The target is a bacterial DNA-(apurinic or apyrimidinic site) lyase.

Target sequence: MGPEPLSVDFTADYLHDALCGSKRSVKTALMDSRIVVGVGNIYANEALFHCGIAPQRPAGALSREEWKRVTESVIRVLQQAIRKGGTTLNDFRNGLGEPGFFQADLAVYDQEEQPCRRCGRPICRVVLQGRSTFYCPVCQK

Starting binder: QNLRLKARVLNRLRRRGMREQYAALRAFFAEIFRANGVDLEAGLRQVAAEEEEEDEADFLDEVPDFLNIYRLHRRLQ

All structures here are modelled, and the effect of each substitution is inferred from how a prediction rates the interface, not from measurement.

Trial 1 makes the binder substitution Q1K, which comes out behind the starting design, our baseline, in the prediction. The terminal glutamine only grazes target D105, whereas lysine packs against it, and binder D61 gains a salt bridge to target R131. These added contacts do not explain the decline.

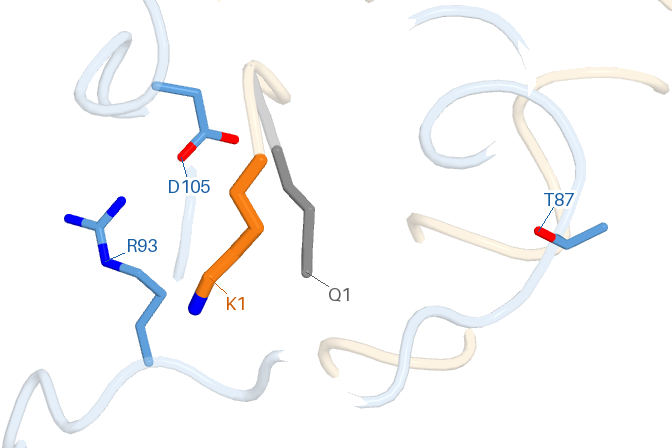
Q1K near target T87, R93 and D105, with the old side chain in gray, the new one in orange and target residues in blue. Each close-up shows one of several predicted models, with close polar atoms joined by dashes; the text follows the consensus of the predictions, so the two can differ.

Trial 2, K6P, is a far poorer predicted binder. K6, in the binder's first helix, rests on target G86, while proline keeps no stable contact. Proline lacks a backbone NH and may also distort the helix. The binder shifts, bringing its F28, F29 and I32 against target F102, without making up the loss.

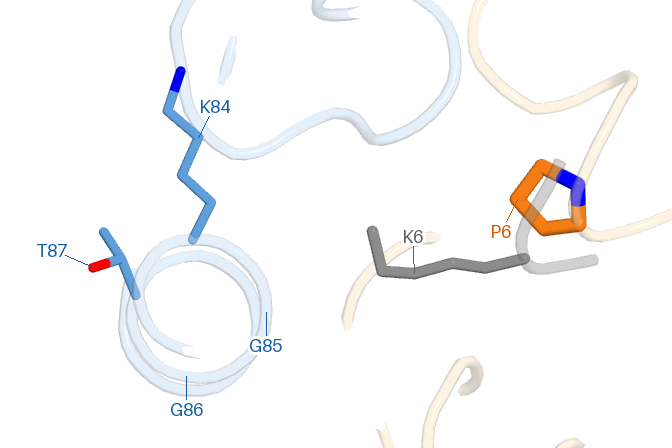
K6P beside target K84, G85, G86 and T87.

Trial 3 combines Q1H and R8V and is far inferior by the score. The model can no longer place the binder reliably. Valine cannot reproduce the salt bridge from binder R8 to target D110 and suits a helix less well, making it the likelier culprit, although the histidine may contribute.

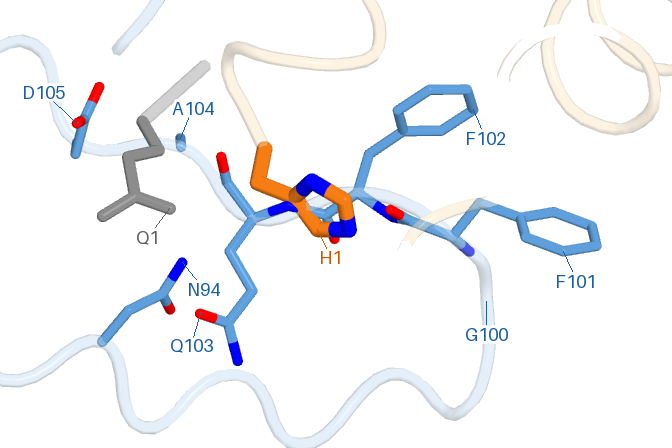
Q1H, laid onto the baseline pose, with target F102, Q103, A104 and D105.

In trial 4, A7R with L76S gives a poorer predicted binder. Binder position 7 has no lasting target contact as either residue. L76, at the end of the fourth helix, packs against target I82, which the small, polar serine hardly reaches, and the pose moves. Lost hydrophobic contact is a plausible cause, but the two substitutions are not separated.

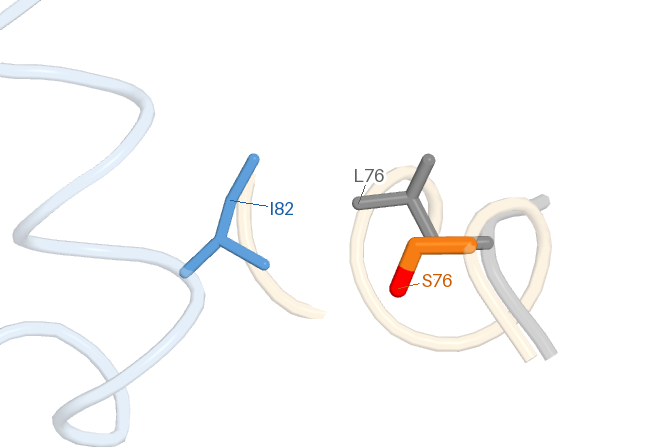
L76S beside target I82.

Trial 5 pairs R8W with F28Y and falls far behind in the prediction, with no dependable pose. Tryptophan removes the charge that pairs with target D110. Tyrosine adds a hydroxyl to the ring that lies on target G85, where there may be no room or partner for it. Either could be responsible.

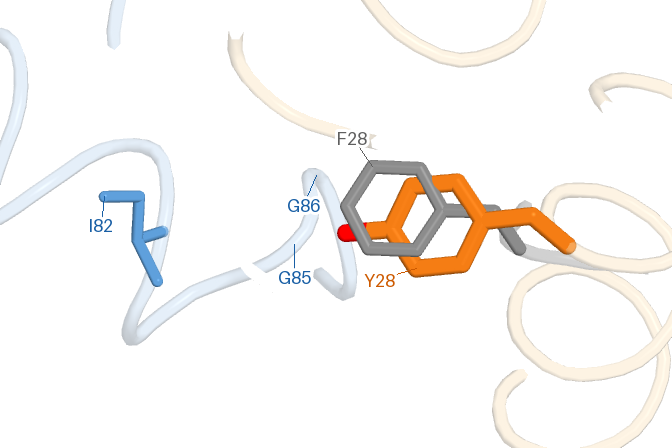
F28Y with target I82, G85 and G86.

Trial 6, R71Y, is inferior by the score. Binder R71, in the fourth helix, forms a salt bridge with target E4, whereas the neutral tyrosine finds no regular partner. Binder I32 picks up target L89 and the bridge from binder D61 to target R131 appears, but these seem not to offset the lost ion pair.

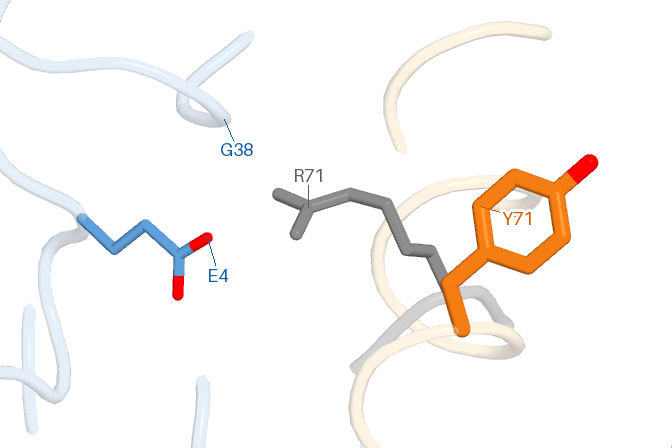
R71Y with target E4 and G38.

With Q46E and L60K, trial 7 comes out behind in the prediction. Binder position 46 makes no consistent target contact before or after, and position 60 only brushes target R131 in both forms. Lysine near that arginine could be electrostatically unfavorable, but the contacts give no clear explanation.

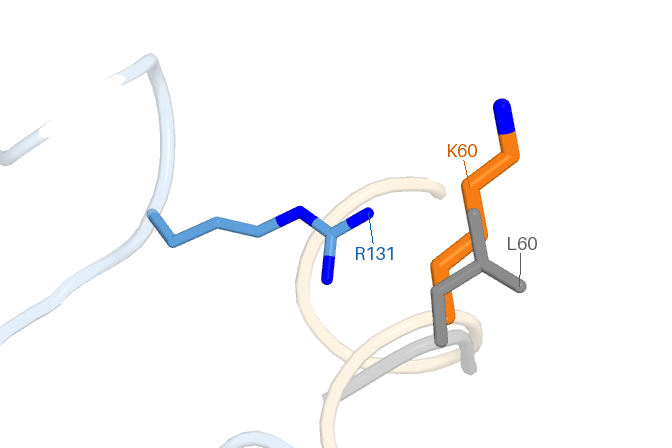
L60K beside target R131.

Trial 8 tests L5N, a far poorer predicted binder that has no reliable placement. L5, in the binder's first helix, packs against target I42. Asparagine is of similar size but polar, so the result suggests that this spot needs a hydrophobic side chain, which can be buried without stranding hydrogen-bonding groups.

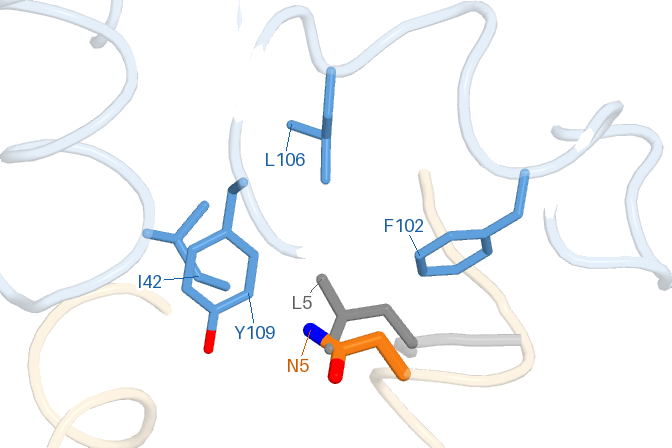
L5N with target I42, F102, L106 and Y109.

Trial 9 introduces N2I and L3K in the binder's opening loop and lands far behind in the prediction. N2 lightly touches target T87, A104, D105 and L106; isoleucine instead packs on target Q103 and L106. Position 3 holds no steady contact either way. The binder moves and its R71 loses the bridge to target E4, so tighter local packing may come at the expense of the wider fit.

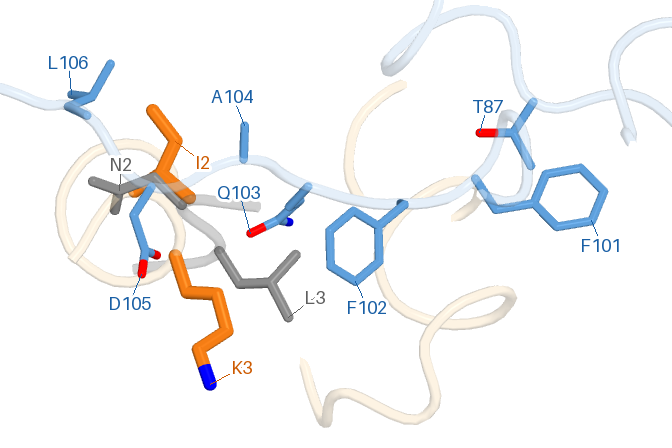
N2I and L3K near target T87, Q103, A104, D105 and L106.

Trial 10, F28L, is far inferior by the score and leaves the pose uncertain. F28, in the binder's second helix, covers target G85. Glycine exposes backbone on which a flat ring can lie, and leucine, though hydrophobic, probably cannot cover it as well. This also makes F28Y a credible contributor in trial 5.

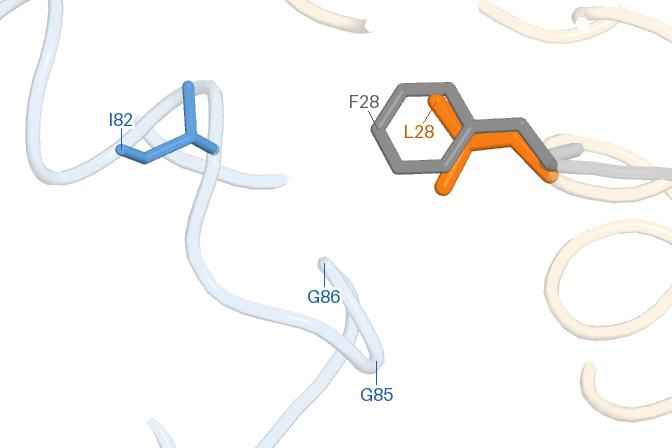
F28L with target I82, G85 and G86.

In trial 11, I69Y makes a far poorer predicted binder, again without a trustworthy pose. Binder I69 reaches from the fourth helix into a hydrophobic patch formed by target Y43, A81 and I82. The longer, rigid tyrosine is probably too large for that space, and it brings a polar tip as well.

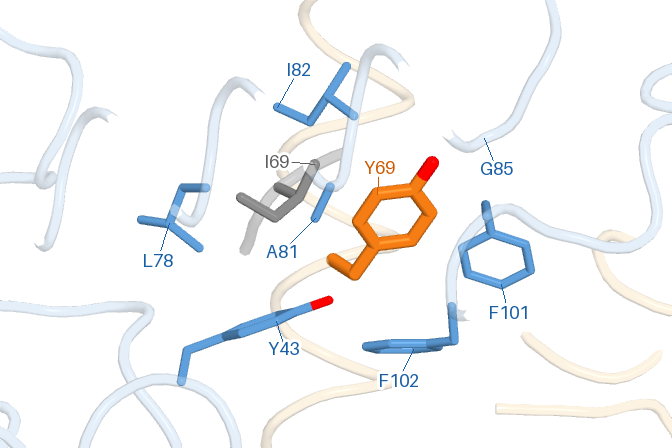
I69Y among target Y43, L78, A81 and I82.

Trial 12, R4H, finishes about level with the baseline in the prediction. Neither side chain at this first-helix position keeps a target contact, which fits its tolerance of the exchange. Binder D61 again bridges to target R131, with no evident benefit. The starting design remains the baseline.

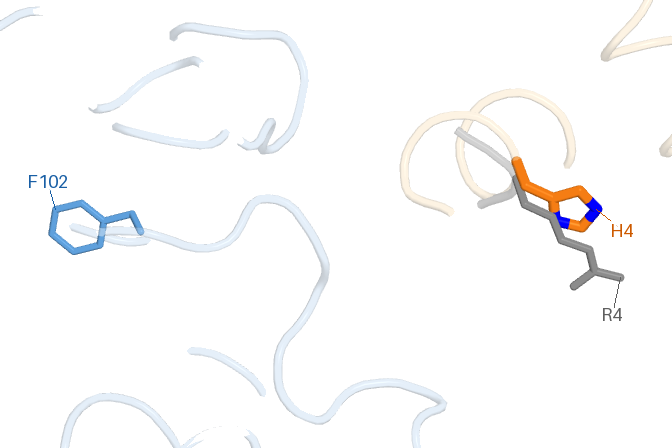
R4H with target F102.

Trial 13, E62M, comes out behind in the prediction. From the fourth helix, binder E62 packs on target I42 and Y109 and hydrogen bonds to Y109, although it lies near the like charge of target D110. Methionine removes that charge but keeps only the I42 contact, and the pose shifts. The Y109 interaction appears to be worth more than relief from the repulsion.

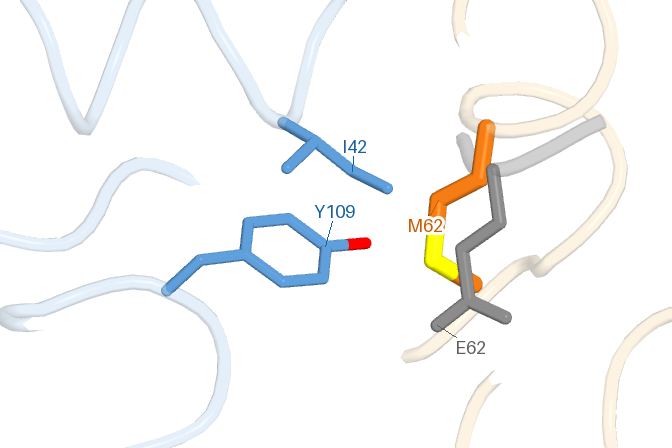
E62M with target I42 and Y109.

Trial 14, G43R, is a better predicted binder and becomes the baseline. Position 43, in the binder's third helix, has no stable target contact as either residue. The bridge from binder D61 to target R131 appears, but it also appears in poorer variants, so the contacts do not account for the gain. Replacing a flexible glycine may steady the helix.

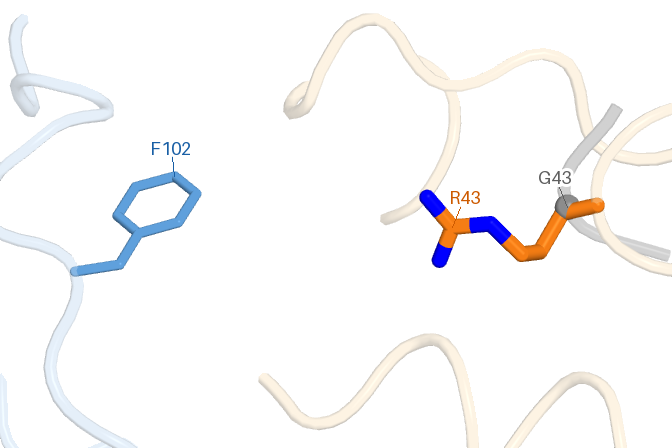
G43R with target F102.

Trial 15 adds P64Y and is far superior by the score. Proline at this fourth-helix position has no persistent target contact. Tyrosine packs on target G38 and G40 and hydrogen bonds to the G38 backbone, chemistry well suited to an exposed, glycine-rich loop. Removing proline may also regularize the helix. As the pose adjusts, binder L5 gains target Y109, while binder K6 packs on target G86 and bridges to D105. P64Y is carried forward with G43R.

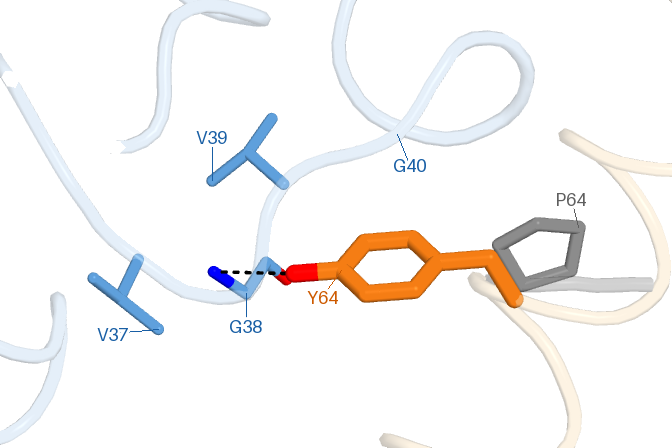
P64Y against target V37, G38, V39 and G40.

Trial 16 makes D61S and F66Y together and comes out ahead in the prediction. Binder D61 packs on target N41 and R131 and bridges to the latter; serine trades these contacts for a hydrogen bond to the N41 backbone, which its short side chain may suit. Binder position 66 packs on target I42 with either ring. Elsewhere, binder D58 gains target S132 and binder Y64 gains target V39, while binder A57 leaves target R131. Both substitutions enter the baseline, and neither can be credited alone.

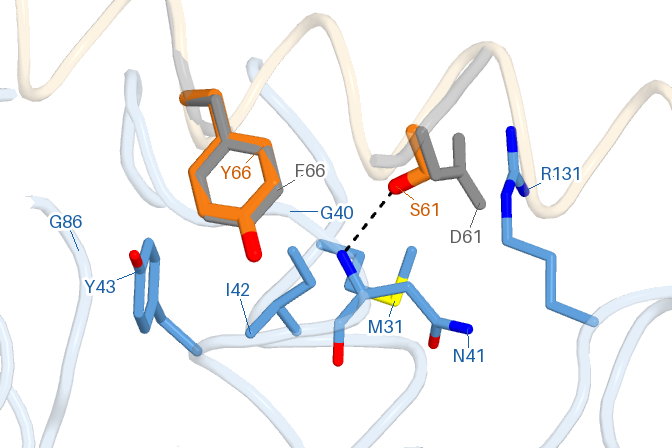
D61S and F66Y with target G40, N41, I42, Y43 and R131.

Trial 17 combines the reversal Y66F with H73R and is a poorer predicted binder. Binder position 66 still packs on target I42. Arginine keeps the hydrogen bond that binder H73 makes to the backbone of target I82, adds one to the R83 backbone, and packs on I82 and G85. However, binder K6 loses its hydrogen bond to the target G85 backbone and its bridge to D105, and binder L3 also leaves D105. Arginine may disturb the site K6 uses, though the lost tyrosine hydroxyl could matter too.

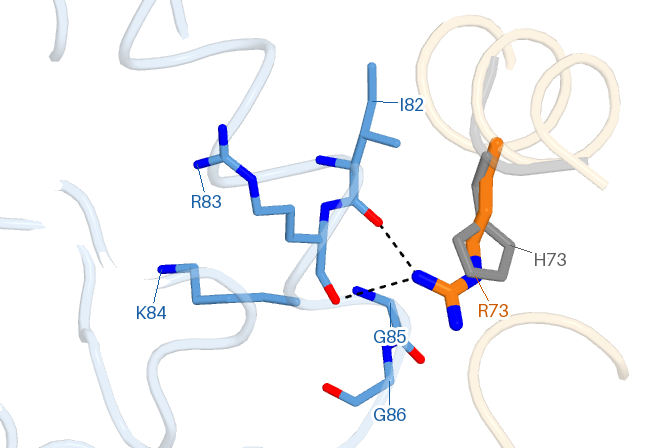
H73R with target I82, R83, K84, G85 and G86.

The best design overall is that of trial 16, carrying G43R, D61S, P64Y and F66Y. It is a far better predicted binder than the start, and its interface is modelled with confidence.

Final binder: QNLRLKARVLNRLRRRGMREQYAALRAFFAEIFRANGVDLEARLRQVAAEEEEEDEADFLSEVYDYLNIYRLHRRLQ

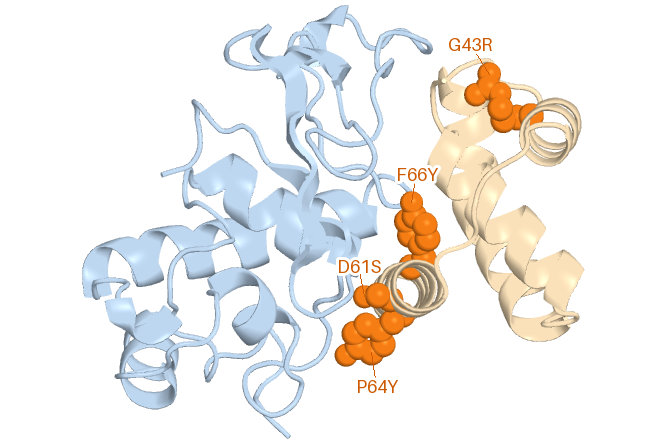
The final complex, with the target in pale blue, the binder in pale orange and side chains that differ from the start as orange spheres.

The predictions favor a binder that lays its fourth helix along target residues 38 to 43 and satisfies their backbone. Binder Y64 offers a ring and a hydrogen bond to the glycine-rich loop, with N68 and S61 bonding nearby. Binder D65 bonds to the backbone from target G40 to Y43, although it is never varied in these trials.

Around this polar center, the predictions favor closely fitted hydrophobic side chains. Binder L5 and an aromatic residue at 66 cover target I42, binder I69 fills the patch at target Y43, L78, A81 and I82, and binder F28 lies on target G85. At the edges, the favored arrangement has binder E62 hydrogen bonding to target Y109, with positive binder residues K6 and R8 facing target D105 and D110. Away from the interface, arginine is preferred to glycine at binder position 43.

Within the binder, the predictions argue against a polar residue at 5, leucine at 28, a bulky ring at 69, methionine at 62, tyrosine at 71, and proline at 6 or 64. They also caution against valuing a new contact in isolation, since extra packing or an added salt bridge often accompanies a poorer predicted fit overall.